# Substitutions in a minibinder against a Bacteroidota S23 ribosomal protein

The surface this binder covers is a helical patch on the S23 ribosomal protein from Bacteroidota. A methionine and two tyrosines lie on one side, valines and an isoleucine sit beside them, and lysines and an arginine line the other side.

Target sequence: MSEKKFDIEDRLVEFASEIILFCKDLPTDMTGQYYGNQLLRSGGSSALNFGEAQGTNSNRDYIFKASLSLKELKESRVNLKILTKVNYGNEKRRALLLNEVEQLIKIIATIIKNKKK

Starting design, an 84-residue minibinder: QTKAFLKVRKIQVEFLIEEAGLNPKFEKKAKKQGEKDVKEMEKVYKKYGEKDPQKVIDETDKIIDKLEDFLEELAEEQAEEENN

Predicted complex (target, then binder):
């Protein structure tokens, strides 16, 4: 069995986990604490909301929960871009997270679009 | 640390507007609101400064939330114009 099966929920959990590792190295000043905490919340919430979408019984409820996950991913992207602009945190980890969040946003948006058809 | 934090929040205002994907007409409106938001953040700093960092966070969060709502409204208005 191929391990290349795409499980978007697993990718969202991994994204949230990598955020935890990234935030450990942020400066402990007010900015690092604030934007780090925001990133932790949004990353975790995106995974939780998409997991809830998988347990829904209608396309309408699925779309609602998946859209909340998408909103949280877009918030994560903004926070990562802010931290990039001010050069906070490990540059390589930050760039990897930013690339992954862009891919996750596109995937979740496509899932939502396909559910509306 | 509050002053440095507000500098980053002002950067956040600029970035949110850039990422809204607005055409020049709506981007001009967004930038005008962003200028007001930055001035309001300066008032928050003057009032609470280094004495109440959590209040600086809370009040500037309200400013950012209102800006995000405004940007969403502009994006919806832009989409409606493109459909007509």
């Amino acid at each position: 069995m191929s391990e290349k099966k795409f499980d978007i929920e697993d990718r969202l959990v991994e994204f949230a986990s990598e955020i935890i590792l990234f935030c450990k190295d942020l400066p402990t000043d007010m900015t690092g604490q604030y934007y780090g905490n925001q990133l932790l919340r949004s990353g975790g919430s995106s995974a939780l909301n998409f997991g809830e979408a998988q347990g829904t019984n209608s396309n309408r409820d699925y779309i609602f929960k998946a859209s909340l996950s998408l909103k949280e991913l877009k918030e994560s992207r903004v926070n990562l871009k802010i931290l990039t602009k001010v050069n906070y945190g490990n540059e390589k980890r930050r760039a990897l997270l930013l690339n992954e969040v862009e891919q996750l946003i596109k995937i979740i948006a496509t899932i939502i679009k396909n559910k509306k058809k | 640390q509050t002053k440095a934090f507000l500098k980053v929040r002002k950067i956040q205002v600029e970035f949110l507007i850039e990422e809204a994907g607005l055409n020049p007409k709506f981007e001009k409106k967004a930038k005008k609101q962003g200028e007001k938001d930055v001035k309001e953040m300066e008032k928050v700093y003057k009032k609470y400064g280094e004495k109440d960092p959590q209040k600086v966070i809370d009040e500037t969060d309200k400013i950012i939330d209102k800006l995000e709502d405004f940007l969403e409204e502009l994006a919806e208005e832009q989409a409606e114009e493109e459909n007509n």

The binder lays its first helix across the patch, while its third helix meets the target's Met30 and Tyr34. Every structure and change in binding here is computed, not measured. A script chooses the substitutions, and each mutant is compared with the parent sequence, meaning the best design so far.

## Ile57Val

Ile57Val, in the binder's third helix, leaves predicted affinity about the same. Isoleucine rests against the target's Met30 and Tyr34, whereas the shorter valine reaches only Tyr34. The binder's Gln12 also stops packing against target Tyr35. These losses appear tolerable, but with nothing gained, Ile57 stays.

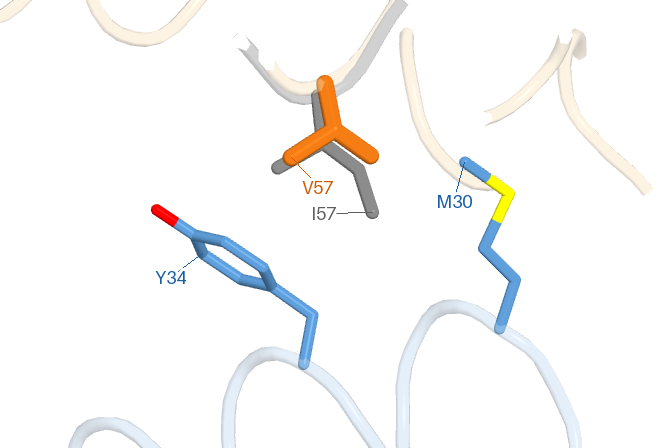
Ile57Val beside Met30 and Tyr34, with the old side chain in gray, the new one in orange and target residues in blue. Only one of the repeated predictions is pictured each time, with dashes for its possible hydrogen bonds; the discussion ignores those that don't recur across predictions.

## Phe5His

Phe5His, in the first helix, is strongly disfavored by the calculation. The phenylalanine ring nestles among the target's Met30, Tyr34 and Tyr35, and the mutant cannot be placed reliably on the target. Histidine is smaller and more polar, so it probably suits this hydrophobic cluster poorly. Phe5 is retained.

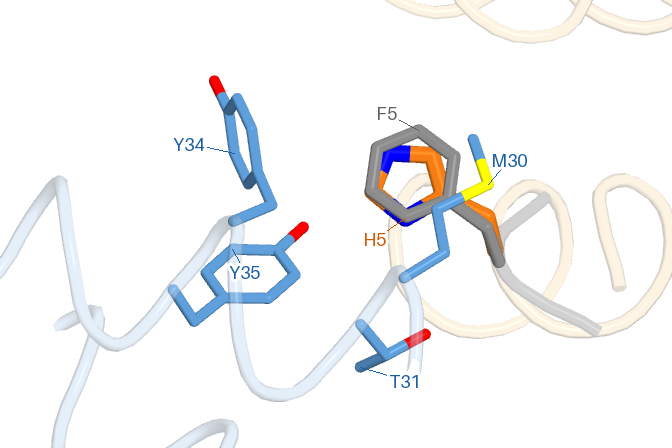
Phe5His with the target's Met30, Thr31, Tyr34 and Tyr35.

## Gln12Glu

Predicted affinity increases with Gln12Glu, in the first helix. Both side chains hydrogen-bond to the target's Tyr35 and lie against Tyr35 and Ile82, and the binder's Arg9 actually loses its hydrogen bond to Tyr35. The contacts therefore do not explain the gain. A carboxylate may accept a stronger hydrogen bond from tyrosine, or benefit from the target's nearby positive charges. Glu12 is carried forward.

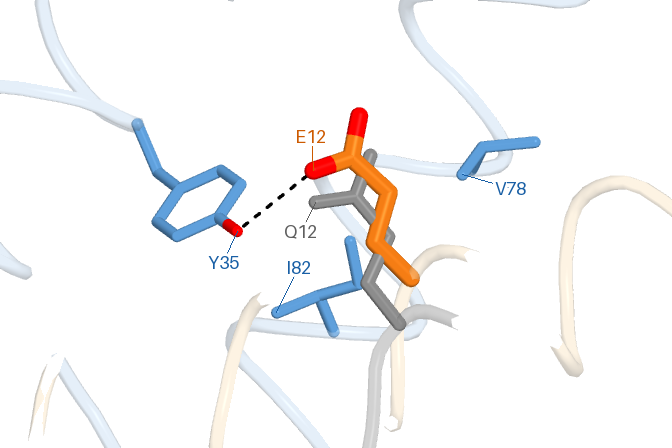
Gln12Glu with the target's Tyr35, Val78 and Ile82.

## Gln1Tyr + Pro53Gln

The double mutant Gln1Tyr + Pro53Gln is far inferior by the score. In the parent sequence, the terminal Gln1 touches target Asp29 and hydrogen-bonds to the backbone of target Met30, while Pro53, in the third helix, leans on that same methionine. The mutant yields no trustworthy bound arrangement. Either substitution could be responsible, and both are dropped.

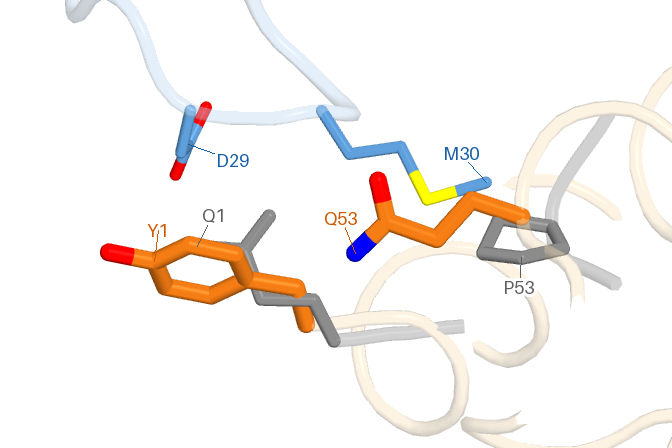
Gln1Tyr + Pro53Gln near the target's Asp29 and Met30.

## Glu12Val

With Glu12Val, predicted affinity decreases. Valine keeps contact with the target's Ile82 but gives up both the hydrogen bond and the packing with Tyr35. Other contacts shift too: the binder's Arg9 moves its hydrogen bond from target Tyr34 to Tyr35, its Phe5 trades target Tyr35 for Thr31, and its Glu19 loses a salt bridge to target Arg77. A short nonpolar side chain seems unable to do glutamate's job, so Glu12 remains.

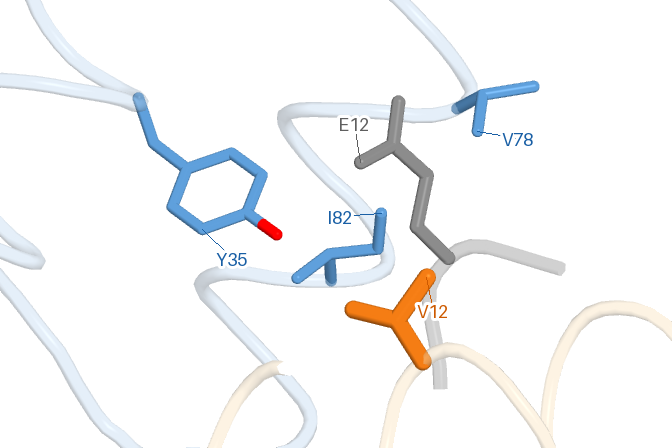
Glu12Val beside the target's Tyr35, Val78 and Ile82.

## Glu12Asp

The calculation heavily disfavors Glu12Asp. Aspartate keeps the charge but is one methylene shorter, and the modelled complex is too uncertain to read contacts from. A plausible inference is that the carboxylate needs glutamate's reach to meet the target's Tyr35. The parent sequence is unchanged.

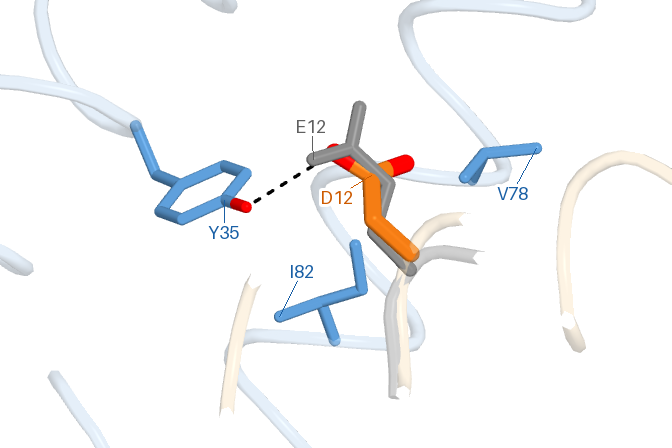
Glu12Asp with target residues Tyr35, Val78 and Ile82.

## Glu50Asp

Glu50Asp, in a binder loop, is about level with the parent sequence by the score. Neither side chain makes a lasting contact with the target, which fits the neutral result. The binder's Gln1 loses its contact with target Asp29 at no evident cost. The substitution is not kept.

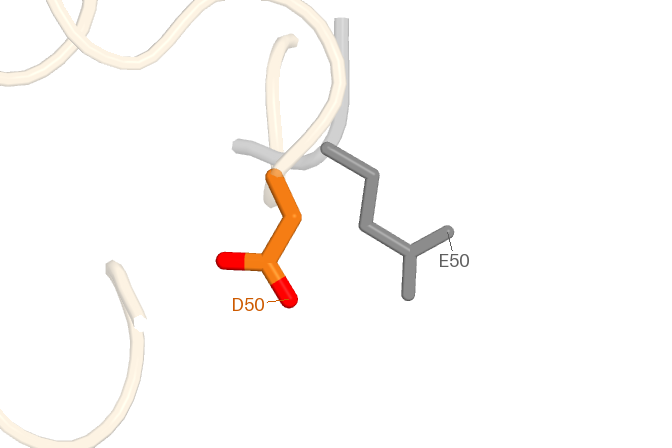
Glu50Asp, with no target residue near enough to be drawn.

## Phe15Val

Predicted affinity increases greatly with Phe15Val, in the first helix. Phenylalanine lies against the target's Lys81, Ile82 and Lys85, and valine exchanges Lys81 for the hydrophobic Val78. Along the same helix, binder Val8 gains contact with target Val86, binder Arg9 recovers its hydrogen bond to target Tyr35, and binder Glu19 settles against target Lys81. The smaller side chain may let the whole helix seat more snugly. Val15 joins Glu12 in the parent sequence.

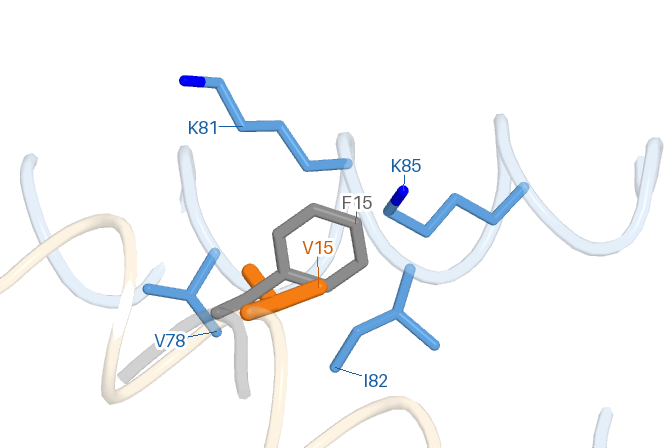
Phe15Val among the target's Val78, Lys81, Ile82 and Lys85.

## Asp61Leu

Asp61Leu, in the third helix, is inferior by the score. Aspartate both touches and hydrogen-bonds to the target's Tyr34, while leucine only grazes it. The hydrogen bond from binder Arg9 to target Tyr35 also disappears. This spot seems to reward a partner for the tyrosine hydroxyl more than hydrophobic bulk, and Asp61 stays.

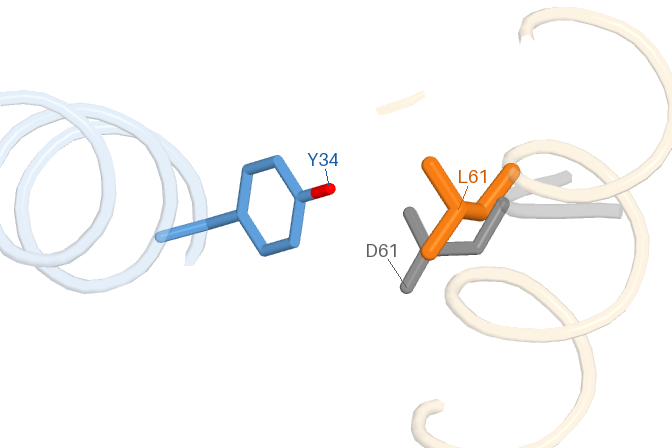
Asp61Leu next to the target's Tyr34.

## Glu19Asn + Asp61Lys

Together, Glu19Asn + Asp61Lys are disfavored by the calculation. Glu19, in the first helix, forms salt bridges with the target's Arg77 and Lys81 and touches Val78. Neutral asparagine engages only Lys81, through packing and a hydrogen bond. Lysine at binder position 61 loses the hydrogen bond to target Tyr34, merely brushing that residue and Gln38.

A new salt bridge from binder Glu18 to target Lys85 apparently does not compensate. The cost cannot be divided between the substitutions, and neither is kept.

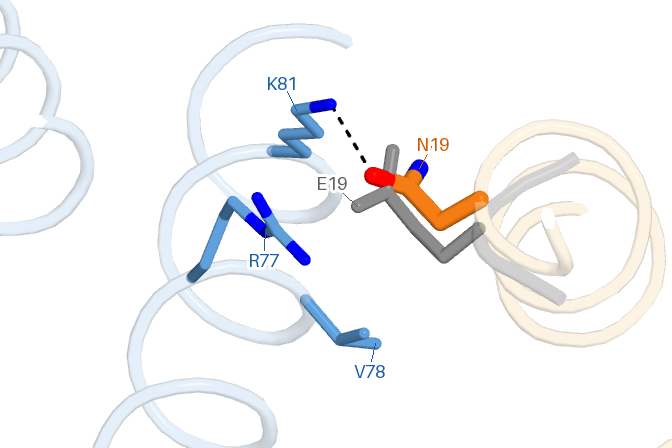
Glu19Asn with the target's Arg77, Val78 and Lys81.

## Glu12Met

Predicted affinity decreases sharply with Glu12Met. Methionine is long enough to preserve packing with the target's Tyr35 and Ile82, but it lacks the charge and the hydrogen bond. Binder Thr2 also slips off target Met30, and binder Phe5 off target Tyr35. Filling the space is seemingly not enough, so Glu12 is retained.

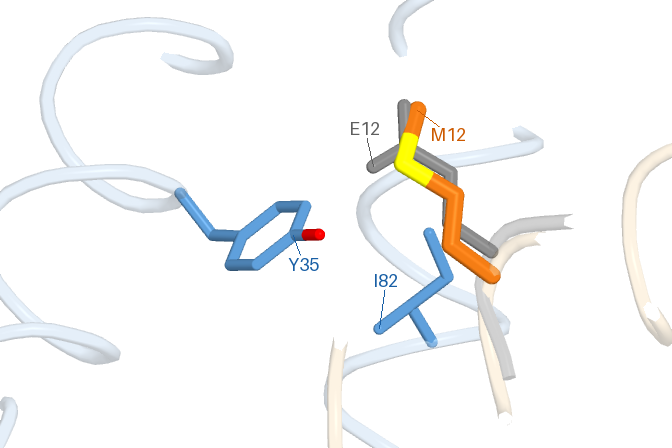
Glu12Met beside the target's Tyr35 and Ile82.

## Gln1Phe + Glu12Ala

By the score, Gln1Phe + Glu12Ala is markedly inferior. Binder position 1 only skims target Met30 with either side chain. Alanine keeps the contact with target Ile82 but no longer reaches Tyr35, and the binder's Phe5 and Arg9 lose some of their tyrosine contacts. The earlier mutants make position 12 the likelier cause, though this pair does not isolate it. Both substitutions are discarded.

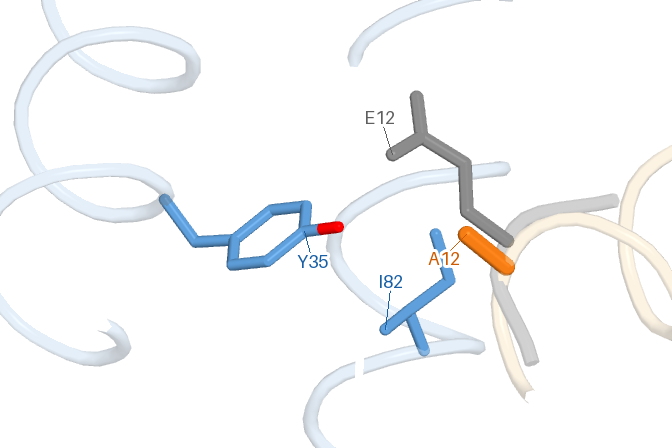
Glu12Ala with the target's Tyr35 and Ile82.

## Ile11Glu

The calculation is essentially indifferent to Ile11Glu, in the first helix. Glutamate preserves isoleucine's contact with target Lys85 and adds a salt bridge to it, and the binder's Glu14 also pairs with that lysine. The new contacts bring no clear benefit, perhaps because charged groups must give up water to pair. Ile11 stays.

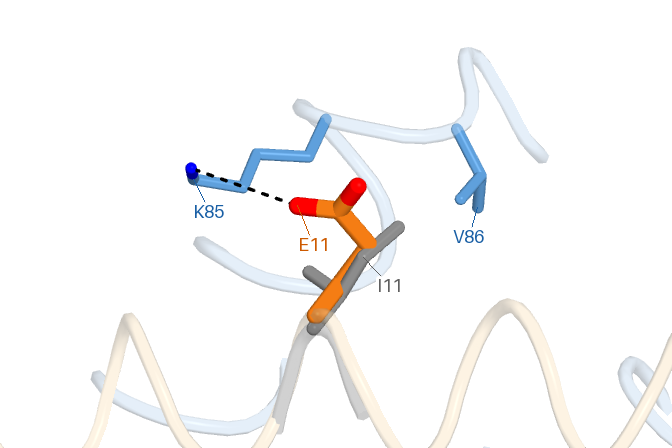
Ile11Glu near the target's Lys85 and Val86.

## Val8Gln

Val8Gln, also in the first helix, brings a large decrease in predicted affinity. Both side chains touch the target's Thr31, Tyr35 and Val86, so the partners alone do not explain it. A longer, polar side chain may sit badly in this largely nonpolar site. Lost packing between binder Glu12 and target Tyr35, and between binder Thr2 and target Met30, suggests a wider disturbance. Val8 is kept.

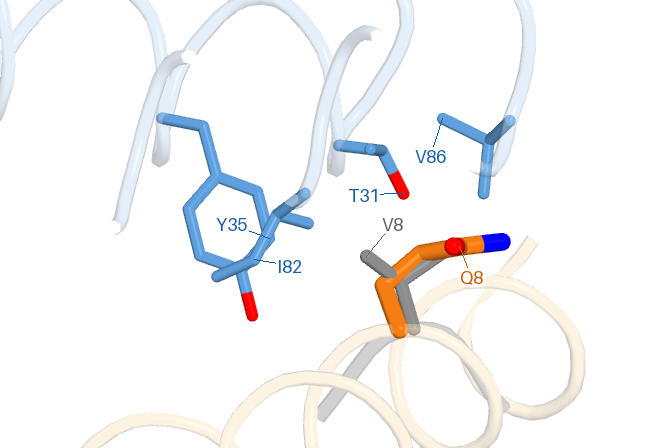
Val8Gln among the target's Thr31, Tyr35, Ile82 and Val86.

## Gln1Glu + Glu19Asp

Gln1Glu + Glu19Asp is favored by the calculation. Binder position 1 still makes only glancing contact with target Met30. Aspartate keeps the salt bridges to the target's Arg77 and Lys81 and the contact with Val78, while packing against Lys81 passes to the binder's Val15.

The shorter acid may fit more neatly, or the added negative charge at the terminus may help, but neither is tested alone. Both enter the parent sequence.

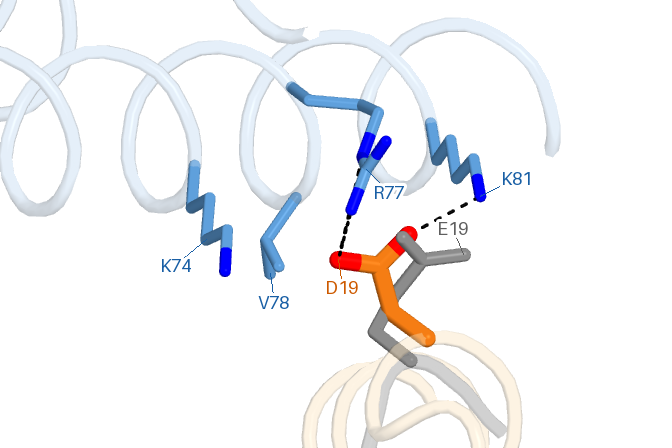
Glu19Asp with the target's Lys74, Arg77, Val78 and Lys81.

## Glu18Gly + Asp19Trp

The first-helix pair Glu18Gly + Asp19Trp is far inferior by the score. Tryptophan lies against target Lys81 but forfeits the salt bridges to Arg77 and Lys81, along with the Val78 contact. Glycine removes a faint contact with target Lys85 and tends to destabilize helices. Both effects could contribute, and the parent sequence stands.

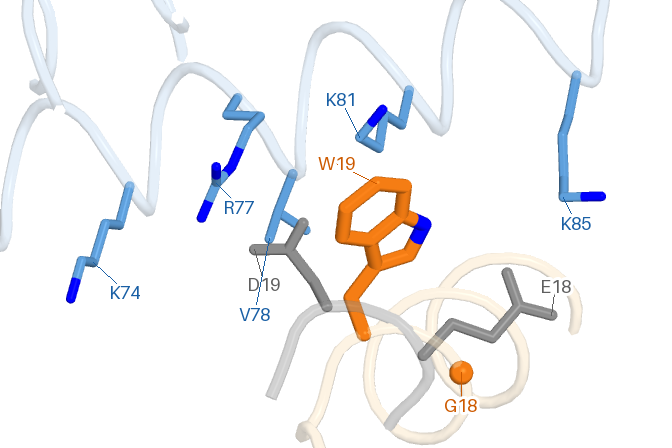
Glu18Gly + Asp19Trp with the target's Lys74, Arg77, Val78, Lys81 and Lys85.

## The resulting design

The best design overall carries Gln1Glu + Gln12Glu + Phe15Val + Glu19Asp. It is far superior to the start by the score, and its interface is predicted with confidence.

Final sequence: ETKAFLKVRKIEVEVLIEDAGLNPKFEKKAKKQGEKDVKEMEKVYKKYGEKDPQKVIDETDKIIDKLEDFLEELAEEQAEEENN

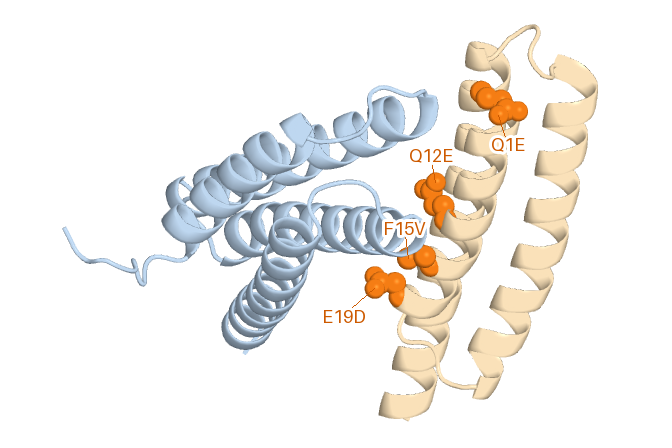
The whole final complex, with the target in pale blue, the binder in pale orange and the side chains that differ from the start as orange spheres.

## What this target wants from a binder

The predictions favor a helix with a closely fitted hydrophobic face. Binder Phe5 covers the target's Met30, Tyr34 and Tyr35, while compact valines at positions 8 and 15, helped by Leu16, cover the target's Val78, Ile82 and Val86. From the third helix, Pro53 and Ile57 flank target Met30.

They also favor well-placed polar partners. Binder Glu12, the best residue tried there, offers target Tyr35 a carboxylate with sufficient reach. Binder Arg9 hydrogen-bonds to both tyrosines, and Asp61 to target Tyr34. An acid at binder position 19 pairs with the target's Arg77 and Lys81.

The substitutions tried at positions 11, 50 and 57 make little computed difference. What the predictions suggest avoiding is a polar residue at 5 or 8, a shorter or nonpolar one at 12, a bulky ring at 15, and removal of the acid at 61. Removing the acid at 19 probably belongs with these, although that evidence comes only from double mutants.